# Design review: a nanobody against a DUF2288 protein

The target is a DUF2288 domain-containing protein from Thiopseudomonas alkaliphila, and the binder is a 120-residue nanobody.

Target sequence: MTQDVSTLYAQILGETAQISWQELEKFFAQGVLFSVDPALDLVAVAESIADDNKKQVSALMQQKKLYRLTDEEALNYQSNNQTLWAIVLSPWILVQNRSATPQ

Starting nanobody: DVQLVESGGGLVQAGGSLRLSCAASGFIVSASAMYWGRQAPGKGREWVSDIGNIIGPNYYASSVKGRFTISRDNAKNTLYLQMNNLKPEDTALYYCVKLRILRGRLEYVWGQGTQVTVSS

Backbone model:
Amino acid sequence: MTQDVSTLYAQILGETAQISWQELEKFFAQGVLFSVDPALDLVAVAESIADDNKKQVSALMQQKKLYRLTDEEALNYQSNNQTLWAIVLSPWILVQNRSATPQ
Amino acid sequence: DVQLVESGGGLVQAGGSLRLSCAASGFIVSASAMYWGRQAPGKGREWVSDIGNIIGPNYYASSVKGRFTISRDNAKNTLYLQMNNLKPEDTALYYCVKLRILRGRLEYVWGQGTQVTVSS
């Protein structure tokens, strides 16, 4: 029975929220913003960290699907006054751009 | 719905030890950004320690490094601060703290605190 895993996911989902770049910008300067690939489930990535799944988390980092937010991304988000999905999880704030592309 | 309840403070002689607890409800400690802070009499609040995760280390203020240890027990949903070799200057109200997003803003939620008094 995996009810505890489902409970953890639900709790993280409940703390997942949209937030503007204006609010996040100071944390970018501190180096604690991490981008999550838009194709991934942000909550599942956070759950892997909370469950101490080091193998999964390391694989995501090696594949560049979880990485420190870049200067290029920061400039883009500042230019667009971007809203991002975020989870606050020590020592990082995980962010994901889910904005639809024109495609 | 978020609640943080600190306990374990008290009066202790210099050189002594205390373990503080922070019982959390309404959220999961292992999936959260959590801290200990303190406020000495007549002074501002200061950060004491940050709990890390499997890919990020714990952090300690220089004034407590080597003497204090932050930890958590996921089964009890509880954050701890082990304080060893206590000094009179450690006298303060100690707070458990969580960072959250509320109404599009990052905000810290502070508990009520537990008093630690270190006599010389």

The target site combines hydrophobic strand residues (A17, I19, A86, V88, W92, I93), a loop carrying S90 and P91, and helices that present both nonpolar side chains and the acidic E15, E23 and D51. Numbering is sequential along each chain and follows no antibody scheme.

Each variant builds on the current lead, initially the starting nanobody. All structures and binding effects are computed rather than measured, and may be mistaken.

## 1. S32W, A33H and I54H

The predicted interface with S32W, A33H and I54H is far worse than that of the current lead. In the lead, S32 and A33 of CDR1 sit by target V88 and S90, while I54 of CDR2 rests on target D52, N53 and K54. The variant cannot be placed reliably. Crowding in CDR1 is plausible, but no swap is isolated.

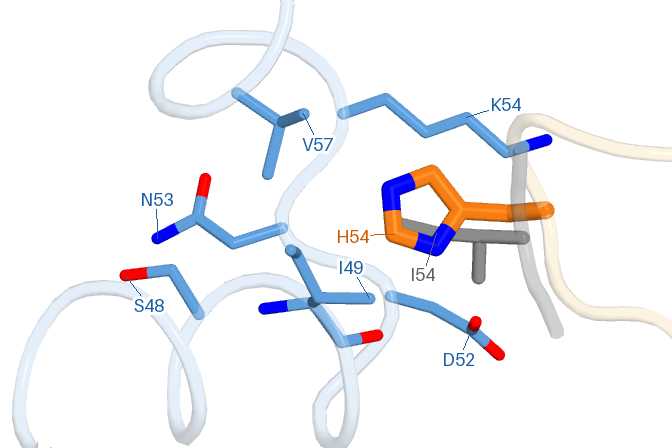
I54H, with the old side chain in gray, the new in orange, and target residues including D52, N53 and K54 in blue. Each close-up shows one of several predicted models, with close polar atoms joined by dashes; the text follows the consensus of the predictions, so the two can differ.

## 2. R100M

The binder with R100M is predicted to be a stronger hit than the current lead, and the swap is carried forward. Neither side chain at this CDR3 position keeps steady contact with the target, so contacts do not explain the gain.

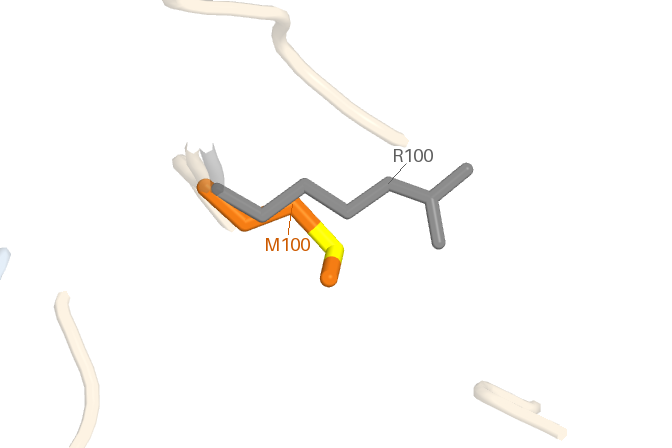
R100M, with no target residue near enough to draw.

## 3. I51L, I101Y and L106P

Versus the current lead, the I51L, I101Y and L106P variant is expected to bind far more weakly. It has no dependable modelled pose. In the lead, the I51 backbone hydrogen-bonds to target S90, while I101 and L106 cover the hydrophobic strands. A bulky tyrosine or a backbone-restricting proline could disrupt CDR3, though the effects cannot be separated.

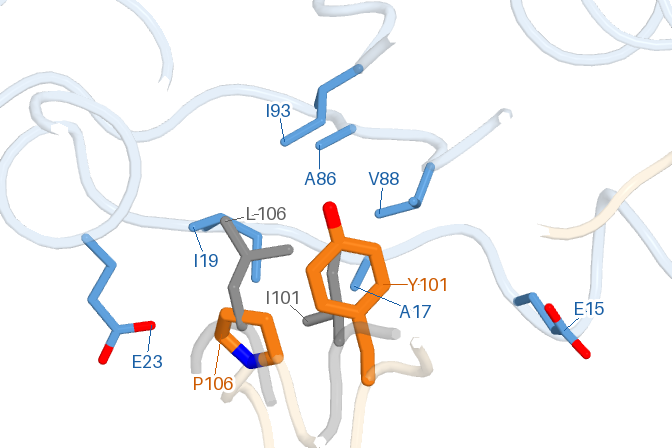
I101Y and L106P near target A17, I19, E23 and V88.

## 4. I28L and G56A

Here I28L and G56A are examined. Predicted binding is enhanced, and both join the lead. In CDR1, L28 meets target L8 and Q11 as isoleucine does. In CDR2, G56 only grazes target P91, whereas alanine lies against both P91 and W92. Binder N53 also gains target P91, while I54 loses target N53. A methyl group suits those rings, but either swap could supply the benefit.

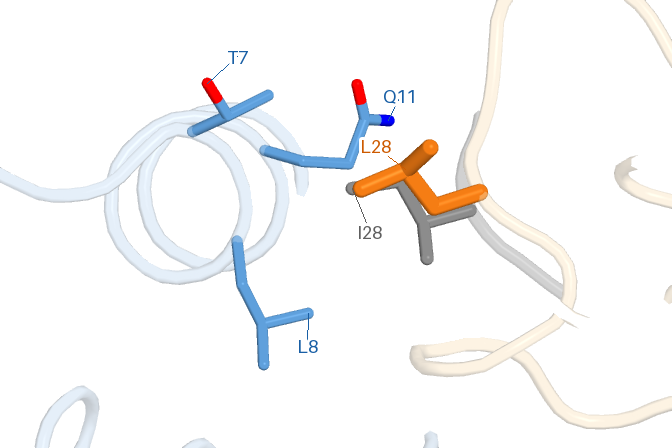
I28L beside target T7, L8 and Q11.

## 5. N53D

The modelled interface with N53D is worse than that of the current lead. Binder N53 touches target I49 and P91 and hydrogen-bonds to the S90 backbone; aspartate keeps only I49. L99 also loses target F27. The site probably needs the amide's hydrogen-bond donor, which aspartate lacks.

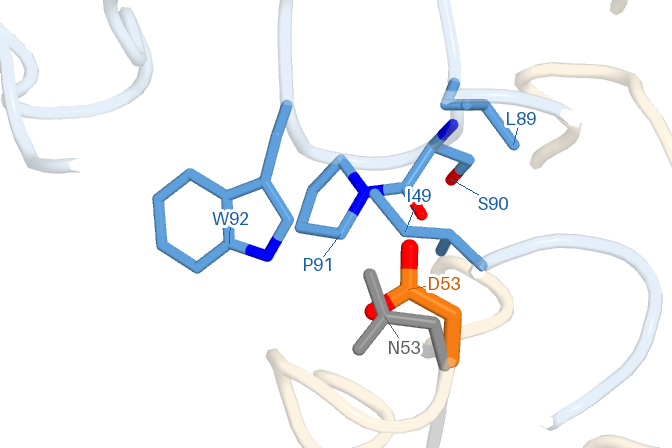
N53D near target I49, S90 and P91.

## 6. L99V

With L99V, the binder is a weaker predicted hit than the current lead. Leucine in CDR3 spans target F27 and V88, while valine reaches only V88. A33 gains target L89, but L106 loses target I93. Valine appears too short for this hydrophobic patch.

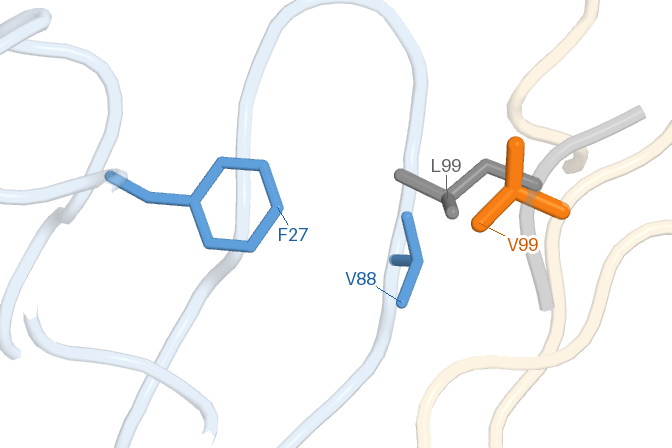
L99V beside target F27 and V88.

## 7. S30M, A31M and A33S

Against the current lead, the S30M, A31M and A33S variant is predicted to be much the weaker binder. Both methionines lean on target L8, M31 retains target I12, and S33 adds target V88 to S90. However, the M34 backbone loses its hydrogen bond to target S90. The added bulk may shift CDR1, with no single swap clearly responsible.

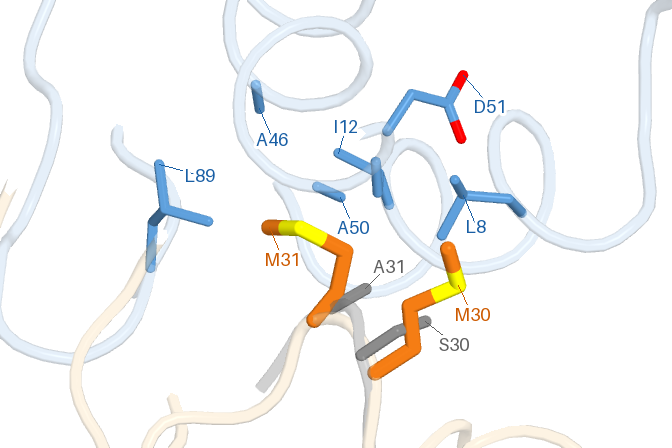
A31M and S30M near target L8, I12 and A50.

## 8. L28Y, I55H and R105K

This variant combines L28Y, I55H and R105K. Computed binding is about unchanged, so the lead stays. Y28 adds target T7 to L8 and Q11, H55 keeps target K54, V57 and W92, and K105 forms a salt bridge with target E23. The additions may be worth little, or the swaps may offset one another.

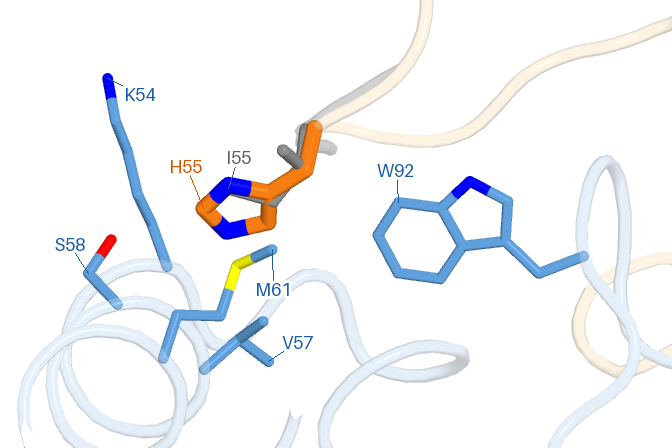
I55H near target K54, V57 and W92.

## 9. I101L

The interface computed for I101L is worse than that of the current lead. Leucine keeps target A17, I19 and A86 but gives up V88, and L106 loses target I93. Since both side chains are hydrophobic and equal in size, isoleucine's branching near the backbone probably fits these strands better.

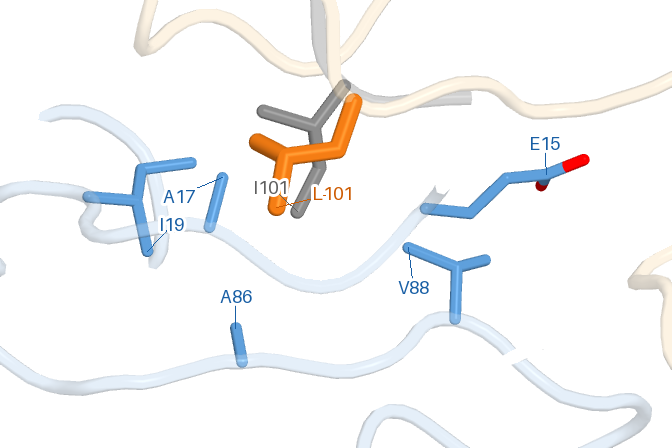
I101L near target A17, I19, A86 and V88.

## 10. F27I and L28Q

The binder with F27I and L28Q is modelled as a weaker hit than the current lead. Either residue at binder position 27 only brushes target Q11 and E15, and Q28 retains target L8 and Q11. The unchanged contacts leave the decline unexplained.

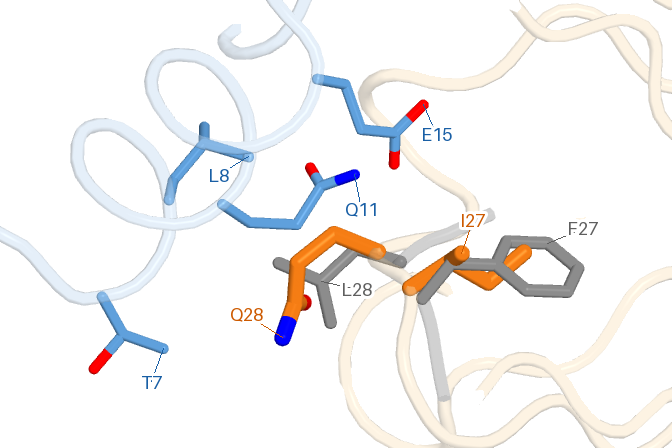
L28Q and F27I near target L8, Q11 and E15.

## 11. G52Y and L106F

Versus the current lead, the G52Y and L106F variant is expected to be the weaker binder. Y52 presses on target S90 and P91, which glycine scarcely meets. F106 extends leucine's coverage to target E23, L24 and V88, and I54 and I55 also gain contacts. Yet the M34 and I51 backbones lose their hydrogen bonds to target S90, and binder N53 loses target P91. Disturbing that loop contact may outweigh the extra packing.

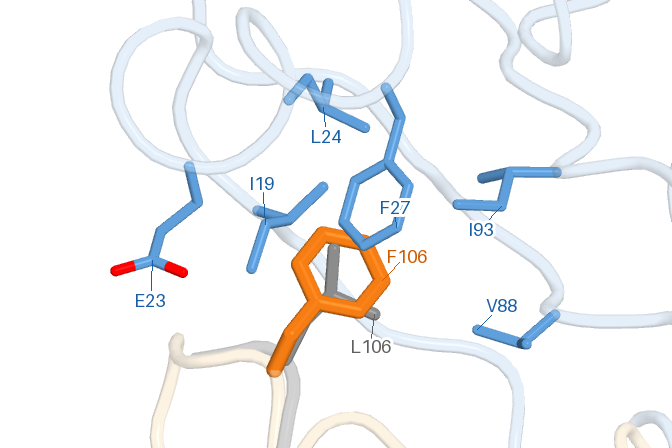
L106F among target I19, E23, L24, F27, V88 and I93.

## 12. G104W

Here the swap is G104W, in CDR3. It diminishes predicted binding. Both residues merely skim target Q18, I19 and E23, so contacts offer no explanation. Glycine may permit a loop shape that tryptophan disfavors.

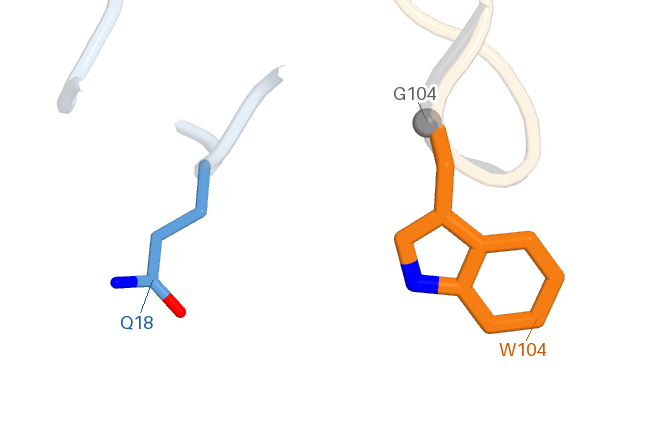
G104W beside target Q18.

## 13. G52W

The predicted interface for G52W is far worse than that of the current lead. Tryptophan rests on target P91, but M34 loses its backbone bond to target S90, binder N53 loses target I49, and I55 loses target V57. Together with the tyrosine variant, this suggests that a large ring here pushes neighboring binder residues out of place.

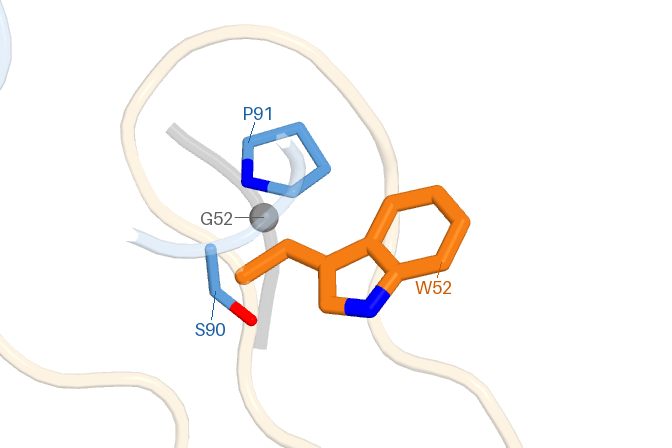
G52W beside target S90 and P91.

## 14. I54H and L99V

With I54H and L99V, the binder is a weaker computed hit than the current lead. H54 keeps target D52 and K54 and adds hydrogen bonds to D52 and the I49 backbone. V99 again misses target F27, L106 loses target I93, and I51 loses its bond to target S90. L99V is unfavorable alone, so histidine's own effect remains uncertain.

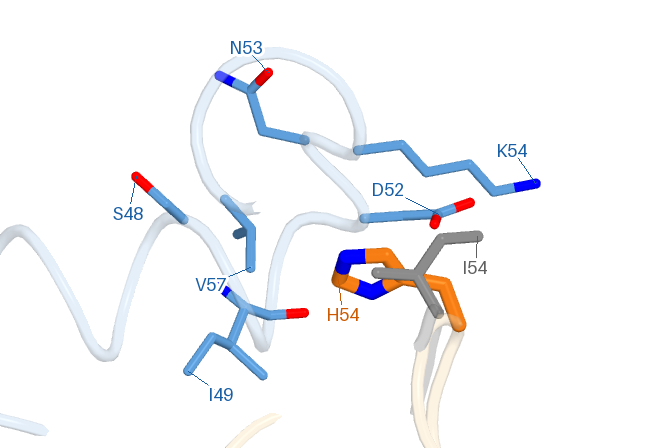
I54H near target I49, D52 and K54.

## 15. M34T and L99W

Relative to the current lead, the M34T and L99W variant is predicted to bind more weakly. T34 preserves the backbone bond to target S90, and W99 still spans target F27 and V88. Elsewhere, binder D50 gains a hydrogen bond to S90, but binder I51 and N53 lose theirs, and L106 loses target I93. The cost seems indirect and could come from either swap.

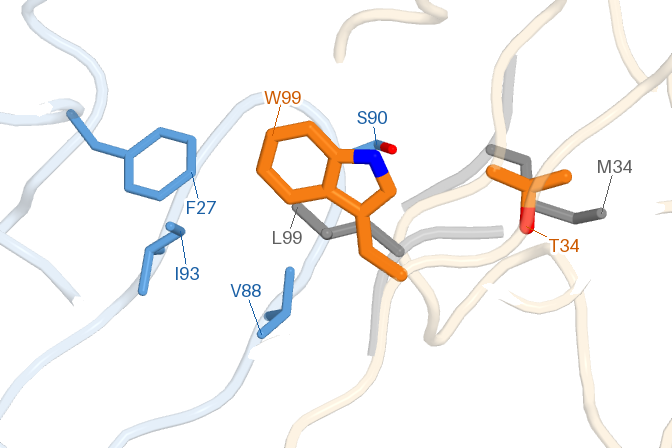
L99W and M34T near target F27, V88, S90 and I93.

## 16. S30Q, I55Q and R105H

Here S30Q, I55Q and R105H are examined. Predicted binding is enhanced, and all three enter the lead. Where serine makes only glancing contact, Q30 lies against target L8 and A50 and hydrogen-bonds to D51 and the A50 backbone. Q55 keeps target V57 and W92, trades K54 for M61, and hydrogen-bonds to S58. H105 stays on target E23 and adds a hydrogen bond. These side chains plausibly suit the helices' polar groups, though their individual contributions are unknown.

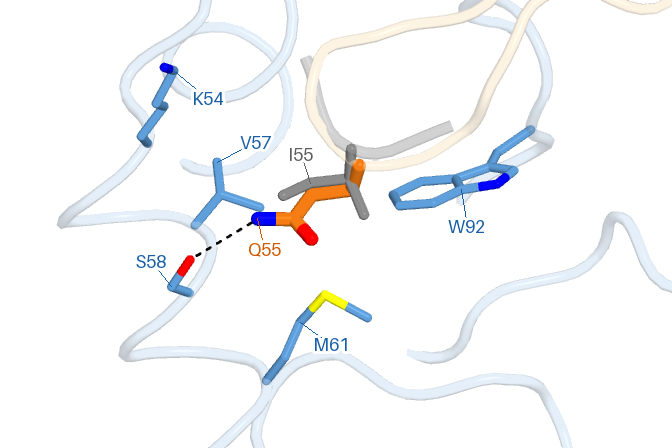
I55Q near target V57, S58, M61 and W92.

## The resulting design and what the target favors

The best design overall carries I28L, S30Q, I55Q, G56A, R100M and R105H. It is predicted to bind far better than the start, with a confidently modelled interface.

Final sequence: DVQLVESGGGLVQAGGSLRLSCAASGFLVQASAMYWGRQAPGKGREWVSDIGNIQAPNYYASSVKGRFTISRDNAKNTLYLQMNNLKPEDTALYYCVKLMILRGHLEYVWGQGTQVTVSS

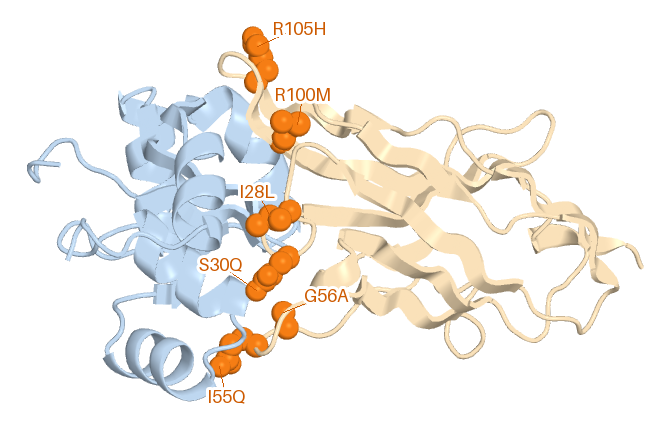
The whole final complex, with the target pale blue, the binder pale orange, and side chains that differ from the start as orange spheres.

The predictions favor hydrogen bonds around target S90, made by the binder's backbone at 32, 34 and 51 and by asparagine at 53. They also favor closely fitted aliphatic side chains in CDR3, with L99, I101 and L106 covering target I19, F27, V88 and I93. K98, never varied, pairs with target E15.

Around this core, the preferred combination has small binder residues at 31 to 33, glycine at 52 and 104, leucine at 28, alanine at 56, methionine at 100, and hydrogen-bonding side chains at 30, 55 and 105. Several of these preferences rest only on grouped swaps.

The predictions disfavor large rings at 52 or 104, aspartate at 53, valine at 99 and leucine at 101. Variants that add contacts while losing hydrogen bonds to target S90 consistently fare worse.